Antibody design against a GIY-YIG nuclease family protein

A lysine near the C-terminus of the target, a GIY-YIG nuclease family protein from Bacteroidota, meets both chains of the starting antibody Fv. It projects from a helix that lies beside an accessible strand.

Target sequence: MFFVYVIKSRNFEFLYKGHCQDLEERLKQHNAGQTKSIKSYIPFDLIYHEQFESRPEAIKREKYFKSAAGRRYLKSKLAP

Starting Fv: VH: QVQLVESGPGRVKPSQTLSLTCTVSGDSSSFIYGELNWIRQPAGKELEWIGRIYSSRTTYYNPSLKSRVTISVDRSKNEFSLTLNSVTAADTAVYFCGRDRGAITLAYWGQGTLVTVSS VL: AIQMTQSPSTLSASVGDRVTITCRASQDIINILAWYQQKPGKAPKLLIYDATRLASGVPTRFSGSGSGTEFTLTISSLQPDDFASYYCQQEVYPQTFGRGTKVEIK

The predicted pose of the binder on its target:
Amino acid sequence: MFFVYVIKSRNFEFLYKGHCQDLEERLKQHNAGQTKSIKSYIPFDLIYHEQFESRPEAIKREKYFKSAAGRRYLKSKLAP
Amino acid sequence: QVQLVESGPGRVKPSQTLSLTCTVSGDSSSFIYGELNWIRQPAGKELEWIGRIYSSRTTYYNPSLKSRVTISVDRSKNEFSLTLNSVTAADTAVYFCGRDRGAITLAYWGQGTLVTVSS
Amino acid sequence: AIQMTQSPSTLSASVGDRVTITCRASQDIINILAWYQQKPGKAPKLLIYDATRLASGVPTRFSGSGSGTEFTLTISSLQPDDFASYYCQQEVYPQTFGRGTKVEIK
């Protein structure tokens, strides 16, 4: 199983989108600073995910969430 | 399989506080993803969303109920609570808890519990 | 709040019929709409989310279409298990439900 996820910084207005096979482990890696580009925004909470049977499906959905249209979707779906 | 069970008193007197608990079981995760929602349905009427609580403990309420409602969580027990103050007969309904697995949409529902507001 | 106008309120149909139920949102909700089935005395069951995506375990005779403000649930060939009430729900804050469509045996 593959997941597309959105994490939100507890202390900043900042979202990060990714995909993984293990949501719990991936969140721990982010909060341990293993994703260099976003480590200044630690800690993170997992606020959204979707499950897929294949990696290509998950990658496609992640690309959507990184697009302008996908940001609009997430802003509307996730409460203010 | 995730299971949700609502519990609480079946009857509440007018002007008193309605309190319900939703217990979540069958989830193998050690932390709660997504949202727990409370929804109600008066007899023969449409569903009404009451509010939700995020894993961060941030809450959002239906504006029509916001002054009277509180939703909270005890993560050590996997228990979610609904408190609705100053109830009237209009608050008589079947109360459901509903949960997603991260995508907001309510994939899992409890069986509901009837709460009757009467003297 | 976003109002959901669901039609028809009641629909009489026979096994094998194609059934169409519509929801209109008072403002653009992109595709952030779910469909639920509810039988008397039971909790709602998720059928469709994001307007078109079939929930796990839901028969393929159920389908959803639409975007923006107009949405449709279709049952391609009605089965005995499908006599129930159906609700749309928009999931832009604050979430609201349609008033429902009762699908009855003709």

Antibody residues are marked HC (heavy chain) or LC (light chain) and numbered sequentially along each chain; unmarked residues belong to the target. Initially the lysine, Lys77, forms salt bridges with LC Asp50 and LC Glu91, while CDR-H3 pairs with the strand's backbone at His49. Every structure and binding outcome here is computed, not measured. Each mutant is compared with the parent sequence, the best design so far.

Mutant 1. Leucine in place of HC Ile104, in CDR-H3, gives a predicted gain. Both side chains pack against Tyr48 and Lys77, but leucine also reaches Leu78, perhaps because it branches farther from the backbone. It enters the parent sequence.

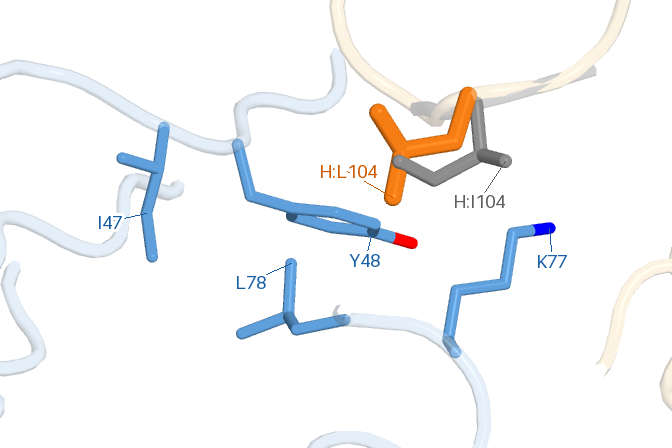
Leucine (orange) in place of HC Ile104 (gray), with target Tyr48, Lys77 and Leu78 in blue. Each close-up shows one of several predicted models, with close polar atoms joined by dashes; the text counts only contacts that most of the models share.

Mutant 2. Proline in place of HC Leu104 is predicted to diminish binding. Proline still meets Tyr48 and Lys77 but misses Leu78, and HC Arg101 and HC Gly102 lose their backbone hydrogen bonds to His49. Its ring probably constrains the loop unfavorably. Leucine stays.

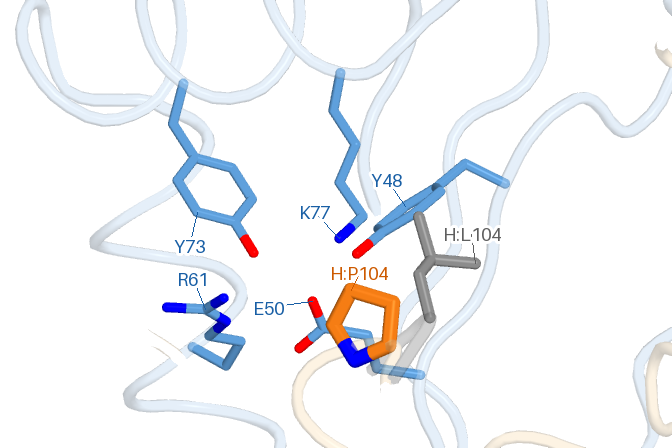
Proline in place of HC Leu104 near Tyr48 and Lys77, with the old binder overlaid on the new pose.

Mutant 3. Histidine in place of HC Glu35 (CDR-H1) and phenylalanine in place of HC Leu104 leave predicted binding about level. Histidine, like glutamate, only grazes Ile47, and phenylalanine keeps leucine's packing partners. CDR-H3 loses hydrogen bonds to His49 while HC Tyr54 gains one, a possible trade-off. Neither substitution is kept.

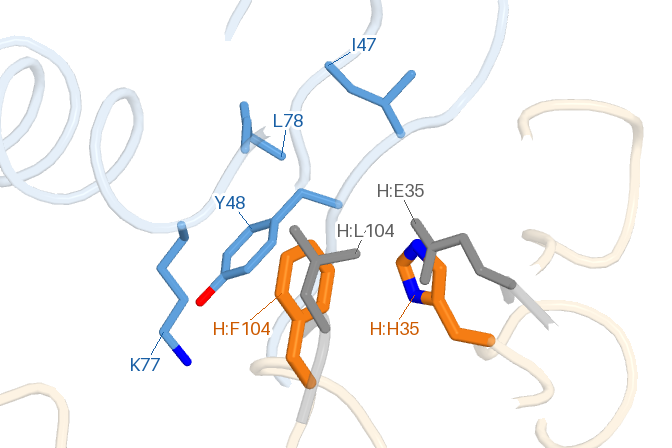
Histidine in place of HC Glu35 and phenylalanine in place of HC Leu104, with Ile47, Tyr48, Lys77 and Leu78.

Mutant 4. Aspartate in place of HC Arg52 (CDR-H2), tyrosine in place of HC Gly102 and leucine in place of LC Ile30 (CDR-L1) bring a large predicted loss. In the parent sequence, these positions respectively brush Ala79, bond to the His49 backbone and rest against Arg72. The mutant cannot be placed reliably on the target, so the cause is unresolved.

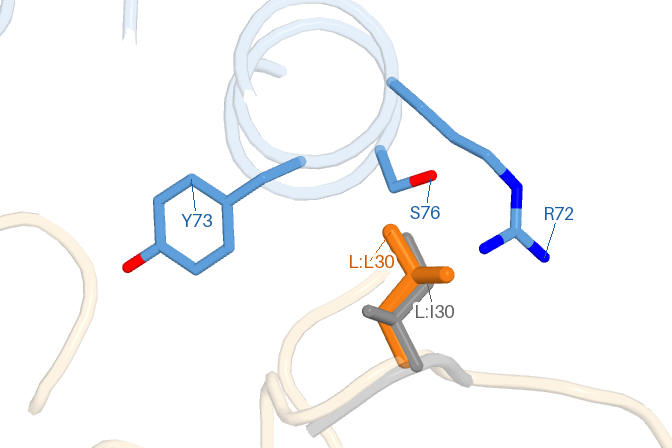
Leucine in place of LC Ile30, overlaid on the earlier pose near Arg72, Tyr73 and Ser76.

Mutant 5. With arginine in place of HC Gly102 and tryptophan in place of both LC Asn31 and LC Tyr93, predicted binding is much weaker. Arginine exchanges glycine's backbone bond to His49 for a salt bridge with Glu50. LC Trp31 makes little contact, and LC Trp93 adds a backbone bond to Ser76. Elsewhere, HC Thr105 lets go of Lys77 and LC Asp28 of Arg72, so the new contacts may cost more than they supply.

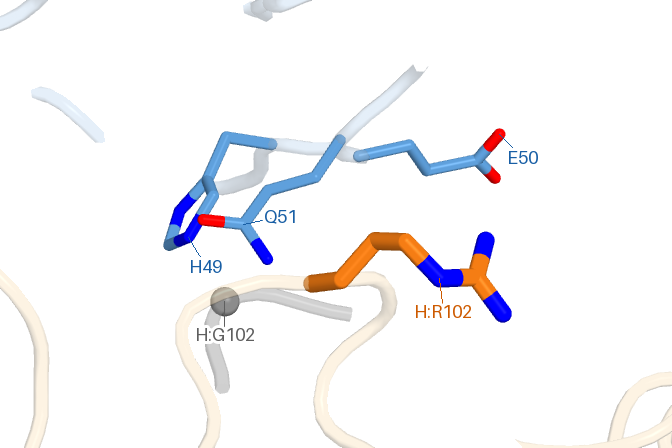
Arginine in place of HC Gly102, beside His49, Glu50 and Gln51.

Mutant 6. Isoleucine in place of LC Val92, in CDR-L3, is predicted to boost binding. Either residue lies against Ser76, and the extra carbon may fill that space better. LC Asn31 also settles against Tyr73, although packing on Ala79 is lost. Isoleucine is carried forward.

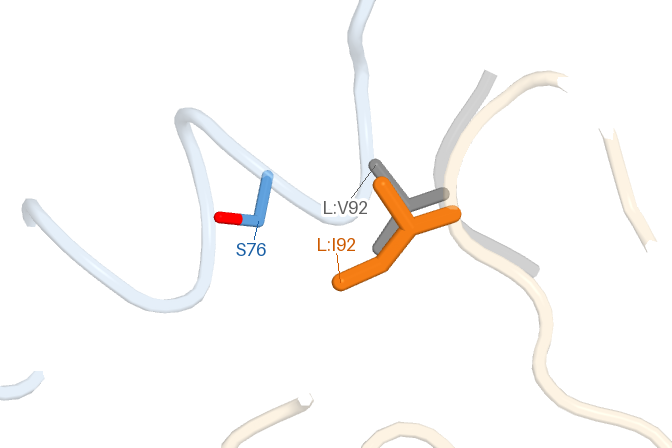
Isoleucine in place of LC Val92, beside Ser76.

Mutant 7. Leucine in place of HC Arg52 and phenylalanine in place of HC Gly102 produce a large predicted loss. No dependable pose emerges. A bulky ring may obstruct glycine's close approach to His49, but removing the arginine near Ala79 could also matter.

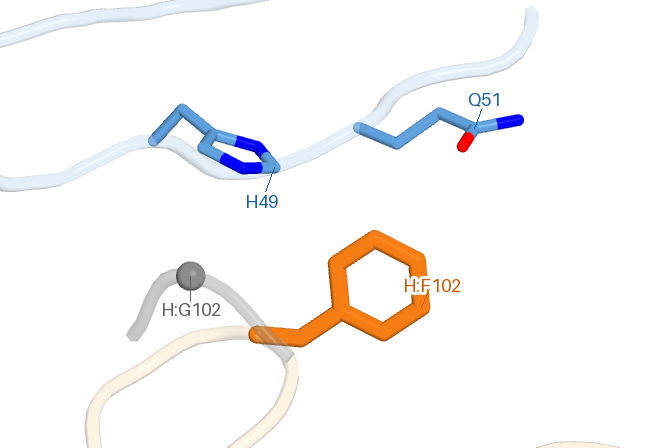
Phenylalanine in place of HC Gly102, overlaid on the earlier pose near His49 and Gln51.

Mutant 8. With tyrosine in place of HC Phe31 and glycine in place of HC Tyr60, the Fv is expected to be a stronger binder. The old CDR-H1 ring touches Glu24 and Leu46, and the old CDR-H2 ring Pro80; neither replacement holds a steady contact. HC Arg52 gains a hydrogen bond to the Ala79 backbone, while HC Gly102 loses its bond to His49. The contacts do not readily explain the gain. Both substitutions are kept.

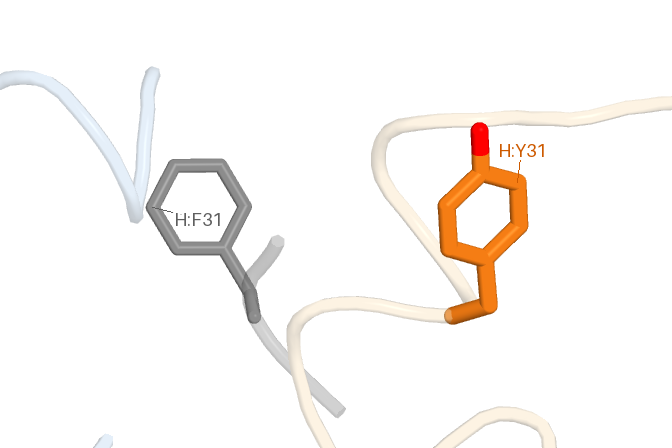
Tyrosine in place of HC Phe31, with the old binder overlaid on the new pose and no target residue near enough to draw.

Mutant 9. Serine in place of HC Ala103, isoleucine in place of LC Asn31 and threonine in place of LC Gln95 give a predicted loss. Serine retains the backbone bonds to His49 and Lys77 but packs against Tyr48 instead of Glu50. LC position 31 still meets Tyr73, and LC position 95 still lacks a steady partner. HC Arg52 loses its Ala79 bond, but no single substitution can be blamed.

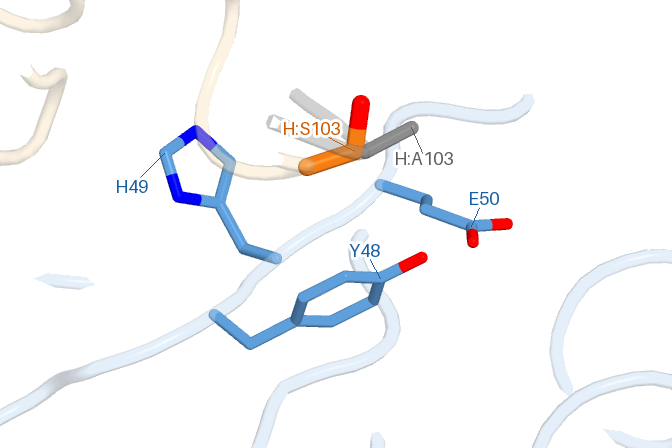
Serine in place of HC Ala103, with Tyr48, His49 and Glu50.

Mutant 10. With methionine in place of LC Glu91, in CDR-L3, predicted binding is weaker. The neutral side chain hardly reaches Lys77 and cannot form glutamate's salt bridge. LC Asp50 pairs with the lysine instead, apparently without making up the difference.

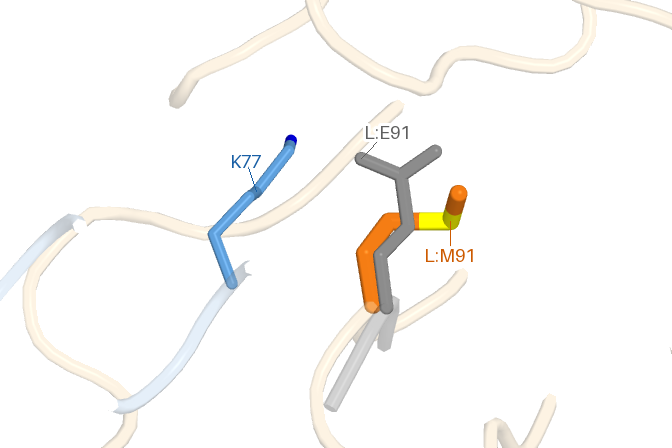
Methionine in place of LC Glu91, near Lys77.

Mutant 11. Leucine in place of LC Ile32, in CDR-L1, is predicted to diminish binding. Both isomers touch Tyr73, Ser76 and Lys77, so the contacts offer no explanation. Isoleucine's branching near the backbone may fit this helix surface better.

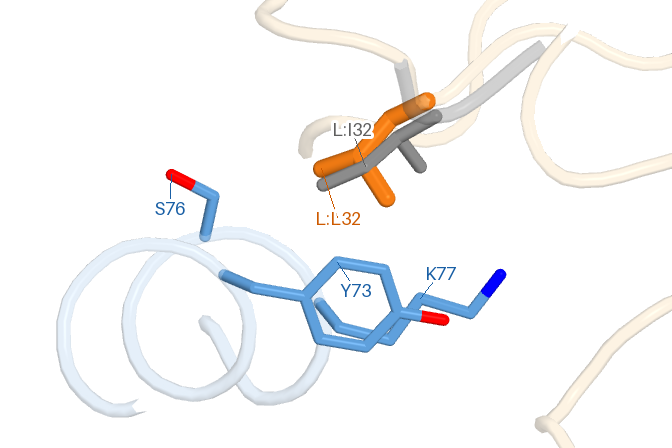
Leucine in place of LC Ile32, with Tyr73, Ser76 and Lys77.

Mutant 12. Combining serine in place of HC Ala103, isoleucine in place of LC Asn31 and leucine in place of LC Ile32 gives a large predicted loss. The LC positions keep their partners, but HC Ser103 lacks alanine's backbone bond to His49. That bond survives in mutant 9, suggesting that the combination disturbs it.

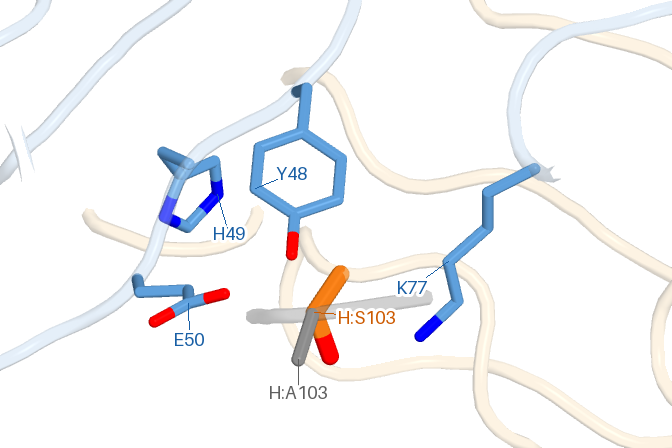
Serine in place of HC Ala103, with Tyr48, His49, Glu50 and Lys77.

Mutant 13. With aspartate in place of LC Glu91, the Fv is expected to be a much weaker binder. The salt bridge to Lys77 persists, so charge alone does not account for the result. Aspartate is one carbon shorter and may reach the lysine only with poorer geometry.

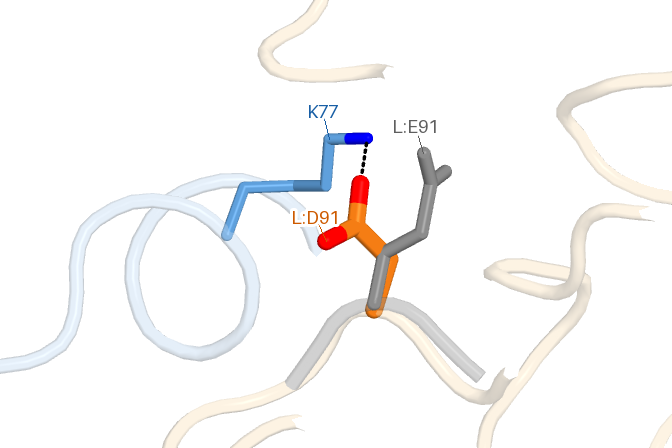
Aspartate in place of LC Glu91, near Lys77.

Mutant 14. Serine in place of HC Ala103, leucine in place of LC Ile32 and aspartate in place of LC Glu91 are predicted to diminish binding sharply. All three original residues contact Lys77, but the new pose is too uncertain to interpret. Each LC substitution is unfavorable alone, so both plausibly contribute.

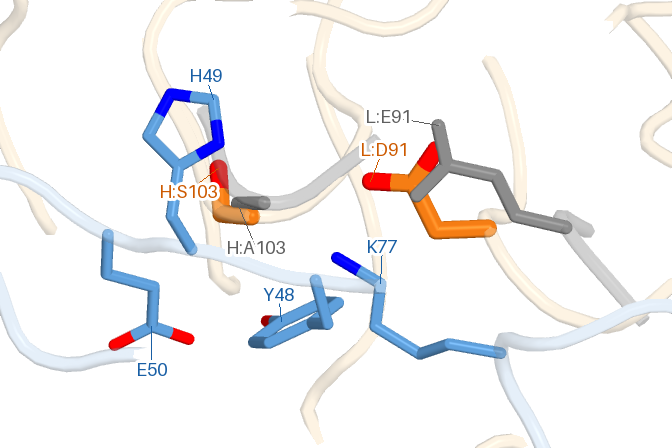
Serine in place of HC Ala103 and aspartate in place of LC Glu91, with His49, Glu50 and Lys77.

Mutant 15. Tyrosine in place of HC Gly34 (CDR-H1), serine in place of HC Ala103 and glutamine in place of LC Asp50 (CDR-L2) yield a predicted gain. Tyrosine packs against His49, which glycine only skims, and serine preserves the backbone bonds to His49 and Lys77. Glutamine gives up aspartate's Arg61 salt bridge and Tyr73 contacts but hydrogen-bonds to Glu50, probably relieving repulsion between the acids. CDR-H2 also gains contacts with Leu46 and Ile47. All three enter the parent sequence, their separate contributions unknown.

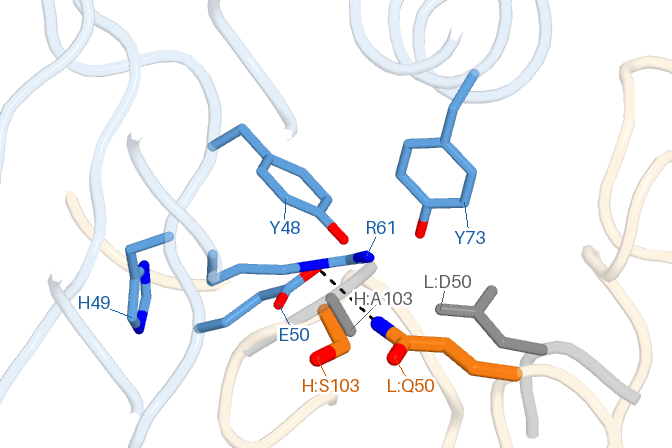
Serine in place of HC Ala103 and glutamine in place of LC Asp50, with His49, Glu50, Arg61 and Tyr73.

Mutant 16. With tyrosine in place of HC Arg101 and glutamine in place of HC Gly102, predicted binding is weaker. The old pair offers a backbone bond to Gln51 and a glancing touch on His49; each new residue engages both. However, HC Tyr34 leaves His49 and HC Tyr33 loses its backbone bond there, suggesting that the loops compete for space.

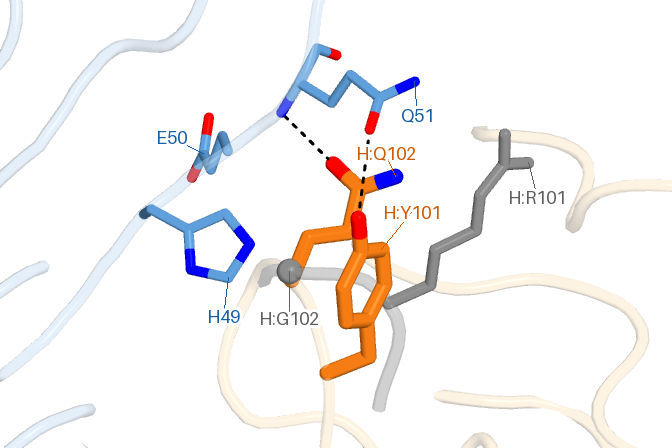
Tyrosine in place of HC Arg101 and glutamine in place of HC Gly102, with His49, Glu50 and Gln51.

Mutant 17. Tryptophan in place of HC Tyr54 (CDR-H2) and leucine in place of LC Ile32 cause a large predicted loss. Tryptophan keeps Ile47 and adds Leu78, but leucine loses Ser76 and Lys77. The pose shifts, and CDR-H1 loses contacts with Glu24 and His49. Given mutant 11, leucine probably contributes; tryptophan's role is unclear.

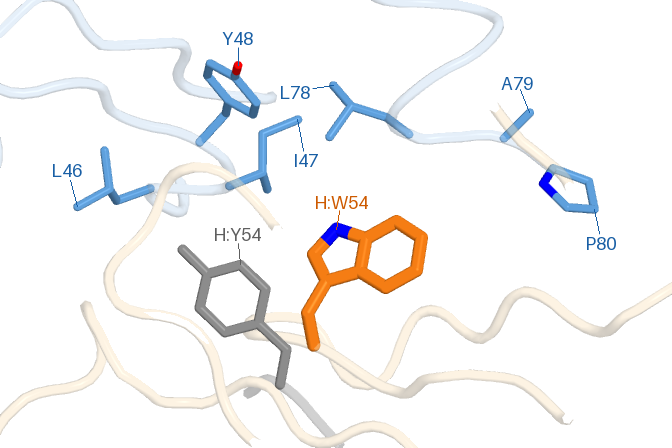
Tryptophan in place of HC Tyr54, with Ile47, Tyr48 and Leu78.

The best design overall is mutant 15, expected to be a much stronger binder than the starting Fv, with a confidently modelled interface. It carries HC Tyr31, HC Tyr34, HC Gly60, HC Ser103, HC Leu104, LC Gln50 and LC Ile92.

Final Fv: VH: QVQLVESGPGRVKPSQTLSLTCTVSGDSSSYIYYELNWIRQPAGKELEWIGRIYSSRTTGYNPSLKSRVTISVDRSKNEFSLTLNSVTAADTAVYFCGRDRGSLTLAYWGQGTLVTVSS VL: AIQMTQSPSTLSASVGDRVTITCRASQDIINILAWYQQKPGKAPKLLIYQATRLASGVPTRFSGSGSGTEFTLTISSLQPDDFASYYCQQEIYPQTFGRGTKVEIK

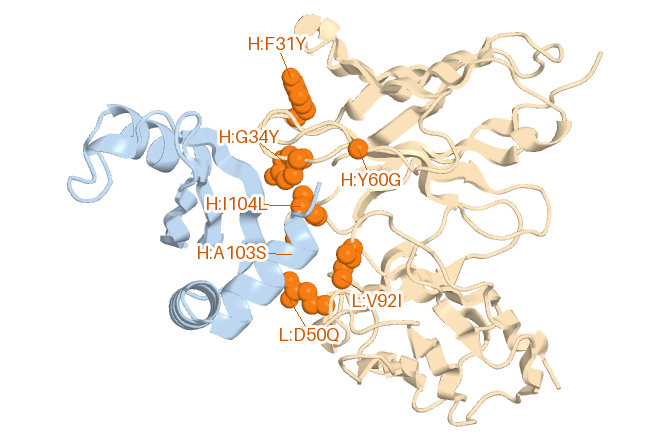
The final complex, with the target pale blue, the binder pale orange and side chains that differ from the start as orange spheres.

Around Lys77, the predictions favor an acid with glutamate's reach at LC 91 and closely fitted hydrophobic side chains: isoleucine at LC 32 and LC 92, and leucine at HC 104. Along the strand, they favor a small residue at HC 103 whose backbone pairs with His49. An aromatic at HC 34 against His49 and a neutral amide at LC 50 facing Glu50 have support only as part of a combination. CDR-H2 packing around Ile47 and the LC Asp28 salt bridge to Arg72 extend the modelled interface.

The predictions disfavor shortening or neutralizing LC Glu91, leucine at LC 32 and proline at HC 104. Glycine is the safer choice at HC 102, since every larger residue tried accompanies a predicted loss, though always alongside other substitutions.